# Fitting a nanobody to a DUF116 protein

An arginine stands on a helix of the target, beside a loop that leads into a strand. The target is a DUF116 domain-containing protein from unclassified Elusimicrobiota, and the binder is a nanobody, numbered sequentially along its chain. Nothing here is measured: structures and outcomes alike are computed predictions.

Target: MFPCLKKEKYSEKEYNAAVEKMNRAMESRFAAVPFNERLIFVPQCLRNIGKCKATECGSYYICMECGACKVGPLAAKARALGYKGFYILKGGRTVEKLLKELKPKAILGIACYFEGFQGFKEGQKHGVIVQFSPLTKDGCVHTDLDLEETIKVIEKY

Starting nanobody: QVQLVESGGGLVQAGGSLTLSCVASGRTLSLYAMGWFRQAPGKEREFVAAISSNGDSTNYADSVKGRFTISRDDAKNTVYLQMNSLKPEETAVYYCAASPHFSPLDRAEAYHYWGQGTQVTVSS

This is the structural model for those sequences.
């Protein structure tokens, strides 16, 4: 589904404040997790759909680093650092499946603030340390991010 | 598309050693985790060993730990399986496989490209 397109119950400021507070609380714990026990989740709306060469795996895609969008450089950085995995999610239900299958100690979610808030709740249910890095455009159609700031979060150790 | 060709199989006495090779063509292996699986007659294909896409992490079936070593040489687009102290029950067709996942997963479903297999026969 398209969580960023859902009718929101609260303003973005309310989700932003809650997520930022949770990020600060968990930052040290996230940085202490070895890269090979961390997953990164990105939304499919970052993809350049017409040119993307990602491999489809049911409810998610795996980036093949084709260079057609900002997902490629992020995936390349994560792979080089030895992250456990990097997944392009079709929808939020995939998070639970991947957590159960891969059993990471931590996840980094790249998402809108609403999805970030939901990600912290899902991580809490599974005992997984969560960090969030925001998208820079509202909505789940043709979204964007700050590549340098996102890479800084990926590199935290 | 990745095409995978195994070689190095054959007949070996129990306790002996054998090195399997898997050469890829079409695309570079550097983006893929690589695995070895085997299938004995009448049995399901089983996991043997896997190595992550960046080479830093490996995974082995319990039955082969300490005796088998997986490695990769991305410059030669080749993956190896060194098999030492071979046992007769390890007689099987051995398959090389490539996965788009980073991690060396132990399930065949995670692997998208497969070789034709090479026969290994261990005599008692």
């Amino acid at each position: 589904m398209f969580p960023c397109l859902k009718k929101e119950k609260y303003s973005e400021k309310e989700y932003n404040a809650a997520v930022e507070k949770m990020n600060r609380a968990m930052e040290s714990r996230f940085a202490a997790v070895p890269f090979n026990e961390r997953l990164i989740f990105v939304p499919q709306c970052l993809r350049n759909i017409g040119k993307c060469k990602a491999t489809e795996c049911g409810s998610y895609y795996i980036c093949m680093e084709c260079g057609a969008c900002k997902v490629g450089p992020l995936a390349a950085k994560a792979r080089a650092l030895g992250y456990k995995g990097f997944y392009i999610l079709k929808g939020g239900r995939t998070v639970e499946k991947l957590l159960k299958e891969l059993k990471p100690k931590a996840i980094l979610g790249i998402a809108c603030y609403f999805e970030g808030f939901q990600g912290f709740k899902e991580g809490q249910k599974h005992g997984v340390i969560v960090q969030f890095s925001p998208l820079t455009k509202d909505g789940c159609v043709h979204t964007d991010l700050d590549l340098e700031e996102t890479i800084k979060v990926i590199e935290k150790y | 598309q990745v095409q995978l060709v195994e070689s190095g199989g054959g007949l070996v006495q129990a306790g002996g050693s054998l090195t399997l090779s898997c050469v890829a063509s079409g695309r570079t292996l550097s983006l893929y985790a690589m695995g070895w699986f085997r299938q004995a007659p009448g049995k399901e294909r089983e996991f043997v060993a896997a190595i992550s896409s960046n080479g830093d992490s490996t995974n082995y079936a319990d039955s082969v730990k300490g005796r088998f070593t997986i490695s990769r040489d991305d410059a030669k687009n080749t993956v190896y399986l060194q098999m030492n102290s071979l046992k007769p029950e390890e007689t099987a067709v051995y398959y090389c496989a490539a996965s788009p996942h980073f991690s060396p997963l132990d399930r065949a479903e995670a692997y998208h490209y497969w070789g034709q297999g090479t026969q290994v026969t261990v005599s008692s």

Every substitution is in the binder, and each mutant is compared with the parent sequence, the best design so far.

## 1. F102G/R107L

In CDR3, F102 lies against target A78, R79 and Y83 through F86, while R107 forms a salt bridge with target E101. Is F102G/R107L predicted to bind worse?

Yes, far worse. The mutant finds no reliable pose. Losing the ring, the charge or both could be responsible.

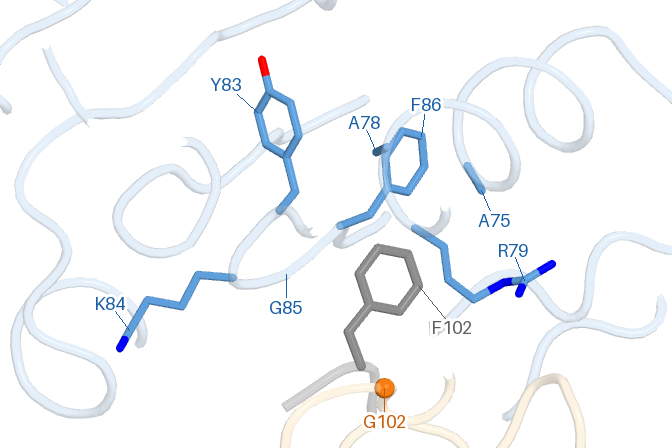
F102G, overlaid on the parent's pose near target R79 and Y83 through F86, with the old side chain gray, the new residue orange and the target blue. These views use one predicted model apiece and draw its polar contacts as dashes; some don't hold up in repeat predictions, and the text doesn't count them.

## 2. Y32F/F102Y

Y32 in CDR1 touches target M64, and F102 rests between the target's helix and strand. Does Y32F/F102Y undermine the parent's predicted binding?

No, it builds on it and becomes the parent. Both rings keep their partners, and Y102 adds a backbone hydrogen bond with target K84. Elsewhere, binder R27, H101 and H112 gain contacts with target K53, E101 and C57, respectively. Phenylalanine may suit the greasy methionine, but neither substitution is tested alone here.

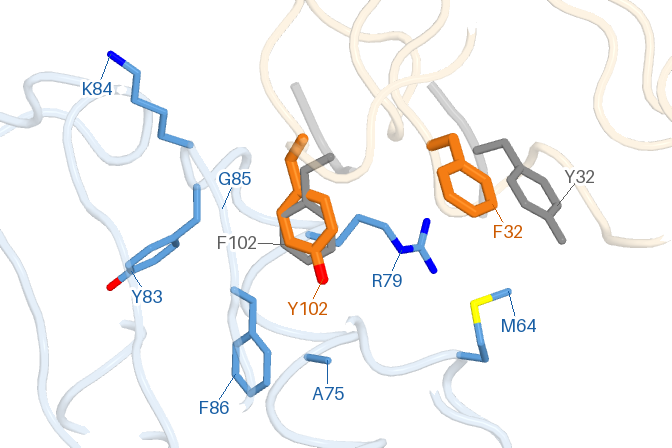
Y32F/F102Y with target M64, R79, K84 and F86.

## 3. L105F/A110L

In CDR3, L105 only grazes target K84 and L102, and A110 hardly reaches target E101. Would ordering L105F/A110L give us a better predicted binder?

Yes, and both substitutions carry forward. F105 now presses against target K84 and L102, and L110 against E101 and L102, although binder H101 loses its hydrogen bond to E101. The larger hydrophobic side chains probably fill spare room.

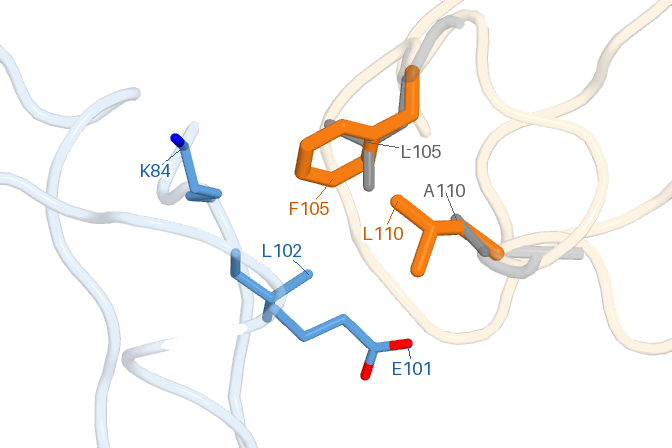
L105F/A110L with target K84, E101 and L102.

## 4. Y102M/Y113H

Y102 spans the target's helix and strand, while Y113, also in CDR3, brushes target T55. As we decide what to keep, should we expect Y102M/Y113H to bind worse?

No, about the same, and the parent stays. M102 keeps the backbone bond but stops packing against target A78 and K84. H113 makes no lasting contact, and binder R27 and S30 lose hydrogen bonds. These contacts seem dispensable here.

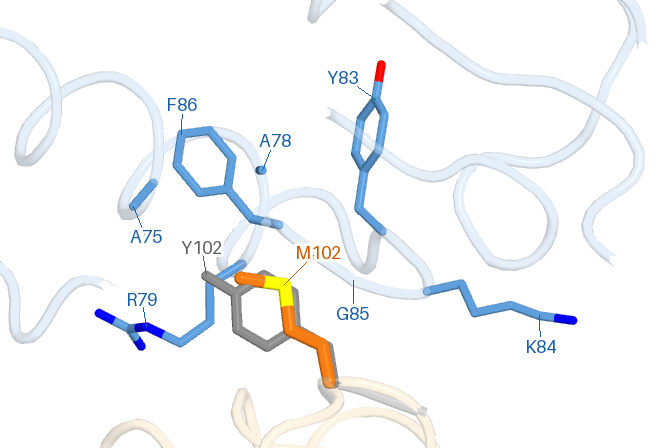
Y102M with target A78, R79, K84 and F86.

## 5. P100L/Y102I

P100 in CDR3 meets target C57 and I62, and Y102 reaches target F86. Is P100L/Y102I likely to make the binder stickier?

No, it is predicted to be far less sticky. L100 trades target C57 for T55, while I102 loses F86 and the K84 backbone bond. Binder R27 and H112 also lose contacts. Proline may brace the loop, or branched isoleucine may fit poorly.

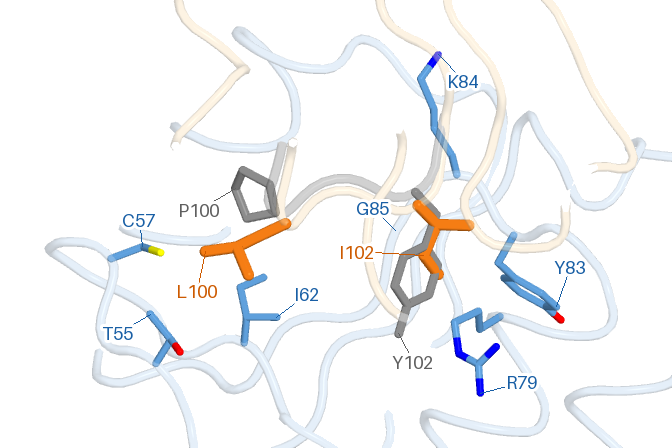
P100L/Y102I with target T55, C57, I62, R79 and K84.

## 6. Y102M

The Y102 ring covers target A78, R79 and Y83 through F86. Is Y102M alone going to bind worse in the model?

No, about equally, so tyrosine stays. Methionine keeps all those partners except A78, though binder S30 loses its bond to target R79. A long, flexible hydrophobic chain can apparently replace the ring.

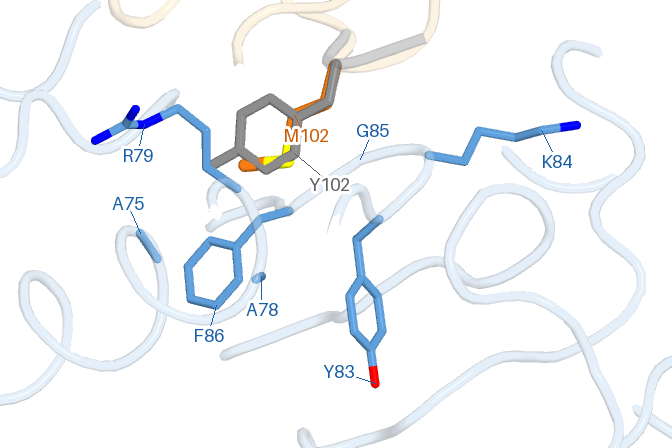
Y102M with target A78, R79 and Y83 through F86.

## 7. L31Y/S53R

L31 in CDR1 nestles against target M64, E65 and R79, and S53 in CDR2 also touches R79. Does L31Y/S53R undermine the parent's modelled binding?

Yes, severely, and no dependable pose emerges. Tyrosine may be too bulky, or the new arginine may crowd and repel target R79.

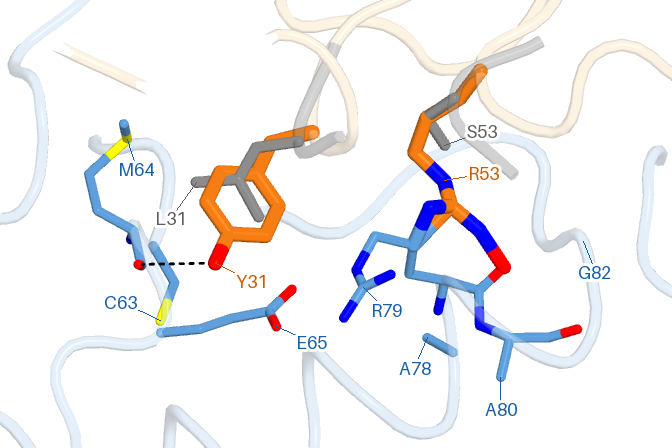
L31Y/S53R with target M64, E65 and R79.

## 8. L31I

L31 sits between target R79 and the loop bearing M64 and E65. Would ordering L31I give us a better binder?

Yes, the prediction improves, and this becomes the parent. I31 touches the same residues, so the contacts do not explain the gain. Branching nearer the backbone may give a snugger fit.

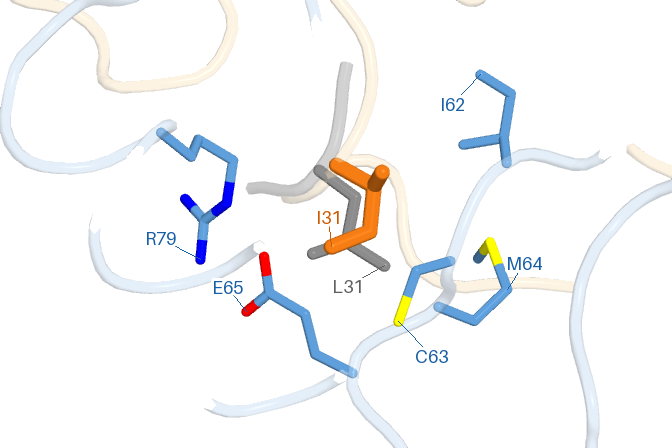
L31I with target M64, E65 and R79.

## 9. N54D/Y102L

N54 in CDR2 hydrogen-bonds to the backbone of target R79 and A80, while Y102 reaches target A78 and F86. Should we expect N54D/Y102L to bind worse than the parent?

Yes, far worse. D54 still touches R79 but loses its hydrogen bonds, and L102 loses A78 and F86. Binder S30 and I31 also let go of R79. Aspartate cannot donate to backbone carbonyls as asparagine can, a plausible cause, though leucine may share the blame.

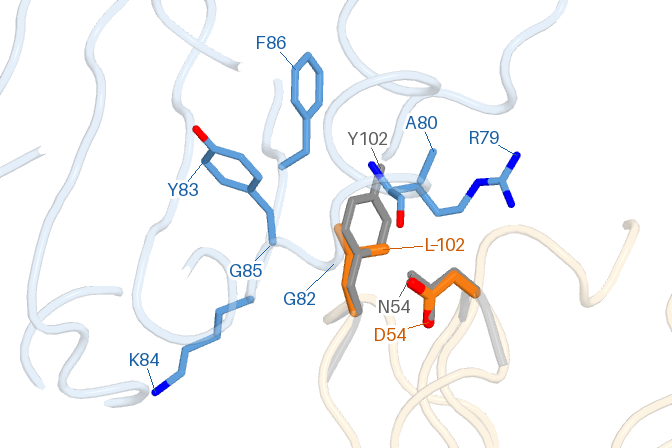
N54D/Y102L with target R79, A80, K84 and F86.

## 10. S103Q/R107K

In CDR3, S103 pairs backbone to backbone with target K84, and R107 bonds to the backbone of target E101. Is S103Q/R107K likely to make the binder stickier?

No, predicted binding is about unchanged, and the parent stays. Q103 touches target N36 and K84 and bonds to the backbone of G82 and Y83, while K107 has no stable partner. Gains and losses may cancel.

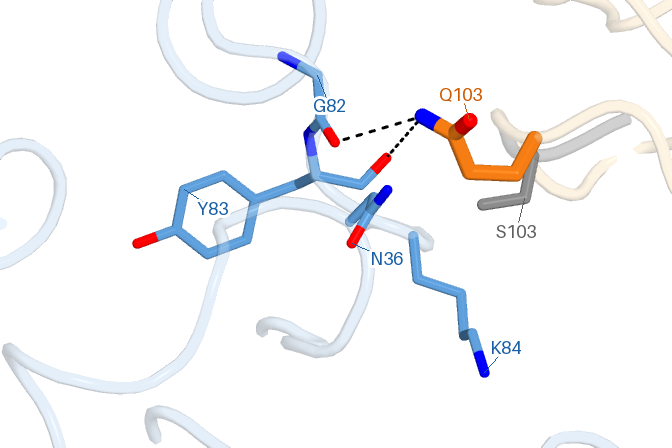
S103Q with target N36, G82, Y83 and K84.

## 11. S53A

S53 leans on target R79. Is S53A predicted to bind worse?

No, about equally, so serine stays. Alanine keeps the contact, although binder N54 stops packing against R79. The hydroxyl seems unnecessary.

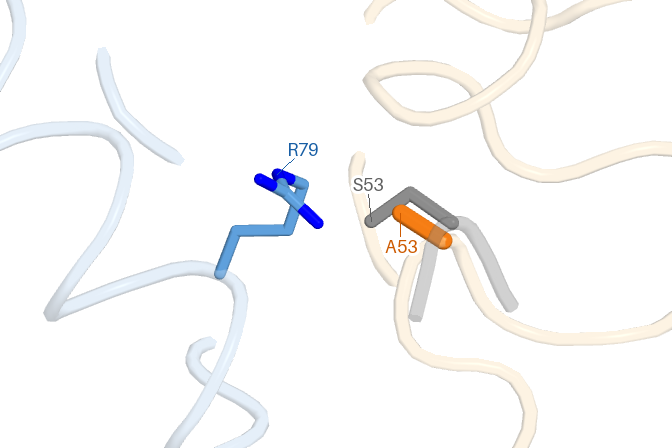
S53A with target R79.

## 12. Y102F

Y102 lies across target A78, R79 and Y83 through F86. Does Y102F undermine the parent's computed binding?

No, it keeps pace, and the parent stays. Phenylalanine retains every contact, including the K84 backbone bond. The hydroxyl appears to add little, hinting that Y32F mattered in the second mutant.

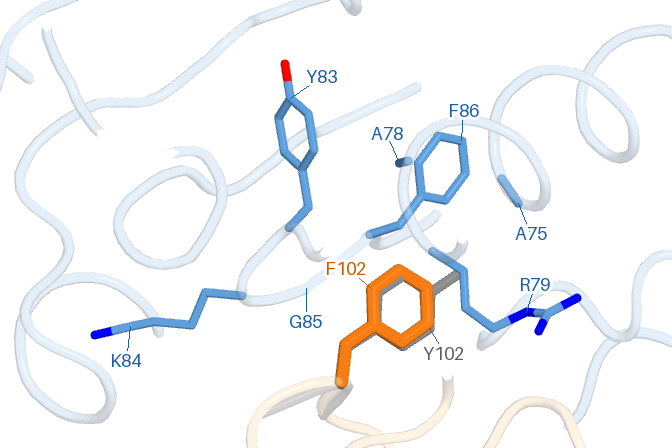
Y102F with target A78, R79 and Y83 through F86.

## 13. N54F/Y102T

N54 bonds to the backbone of target R79 and A80, and Y102 covers the adjoining surface. Would ordering N54F/Y102T give us a better binder?

No, a far worse one is predicted. F54 touches R79 and A80 without hydrogen bonds. T102 bonds to the backbone of target Y83 and K84 but gives up the ring's packing. Either loss could explain the drop.

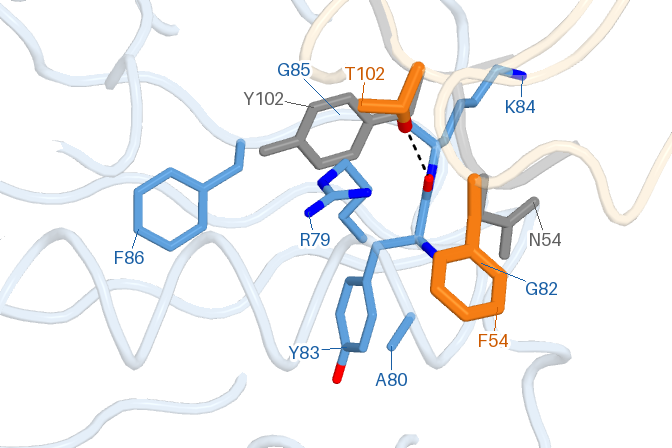
N54F/Y102T with target R79, A80, Y83 and K84.

## 14. S30Q

S30 in CDR1 hydrogen-bonds to target R79 through its own backbone. In choosing what to keep, should we expect S30Q to bind worse?

No, about the same, and serine stays. Glutamine rests against R79 instead, apparently an even trade.

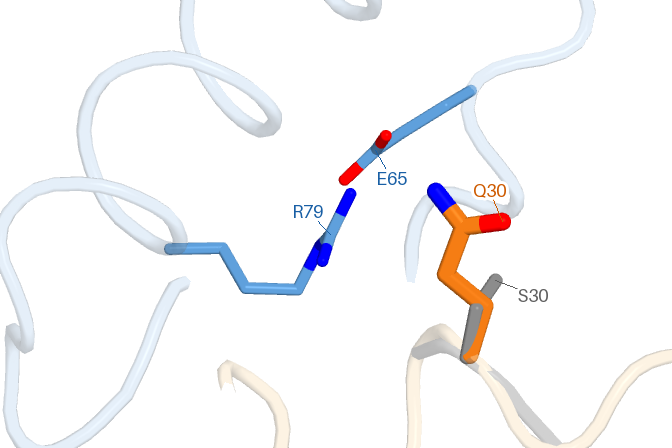
S30Q with target E65 and R79.

## 15. N54D/F105W

N54 holds the backbone of target R79 and A80, while F105 contacts target K84 and L102. Is N54D/F105W likely to make the binder stickier?

No, far less sticky in the model, with no trustworthy pose. Both N54D mutants fare badly, which casts suspicion on aspartate, but tryptophan could also be too large.

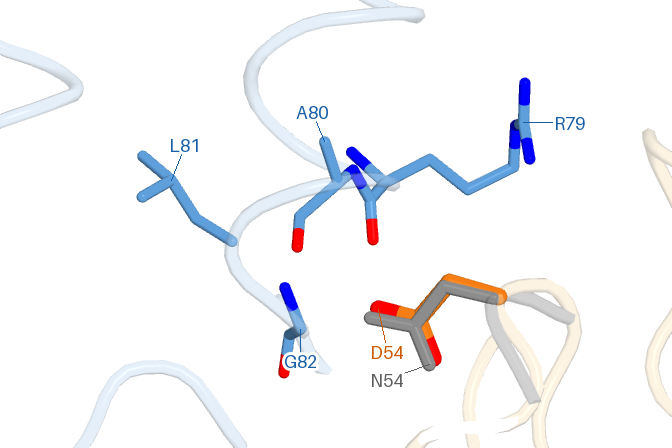
N54D, overlaid on the parent's pose, with target R79, A80, L81 and G82.

## 16. R27Y

R27 in CDR1 bonds to the backbone of target K53 and touches target M64. Is R27Y predicted to bind worse?

No, about equally, and the parent stays. Tyrosine keeps the M64 contact, and the lost hydrogen bond seems to cost little.

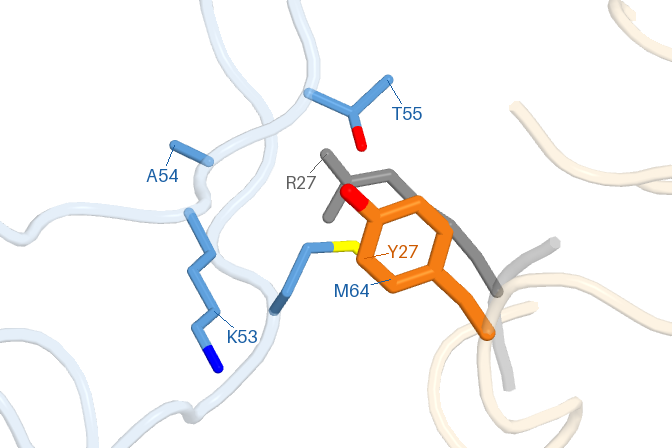
R27Y with target K53 and M64.

## What this target wants

The best design is the eighth mutant, carrying L31I/Y32F/F102Y/L105F/A110L. It has a confidently modelled interface and is predicted to bind far better than the start.

Final nanobody: QVQLVESGGGLVQAGGSLTLSCVASGRTLSIFAMGWFRQAPGKEREFVAAISSNGDSTNYADSVKGRFTISRDDAKNTVYLQMNSLKPEETAVYYCAASPHYSPFDRAELYHYWGQGTQVTVSS

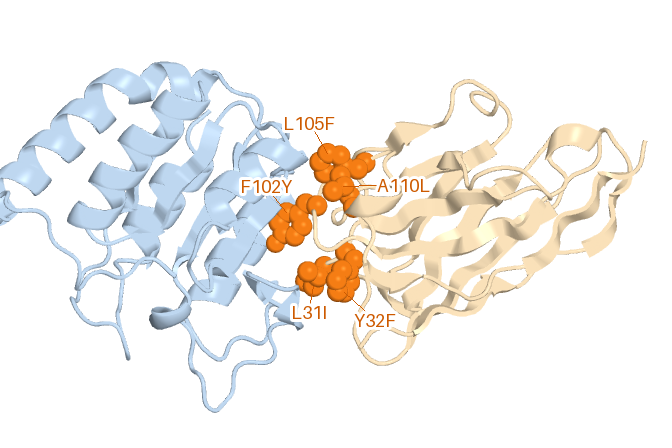
The final complex, with the target pale blue, the binder pale orange and the substituted side chains as orange spheres.

The predictions favor hydrophobic packing in three places. Binder position 102 takes tyrosine, phenylalanine or methionine across target R79 and Y83 through F86. Binder I31 and F32 cover target M64, and binder F105 and L110 cover target L102.

Around these, the predictions favor keeping binder N54 for its hydrogen bonds to the backbone of target R79 and A80, and P100 against target I62. Binder H101 bonds to target Y87 throughout the comparison of start and finish, but is never substituted. Binder positions 27, 30, 53, 103, 107 and 113 tolerate at least some change.

The predictions disfavor mutants that replace N54 or P100, put small or branched aliphatic residues at 102, add bulk at 31 and 53, or carry leucine at 107 or tryptophan at 105. Each of these warnings comes from paired substitutions, so the individual blame remains uncertain.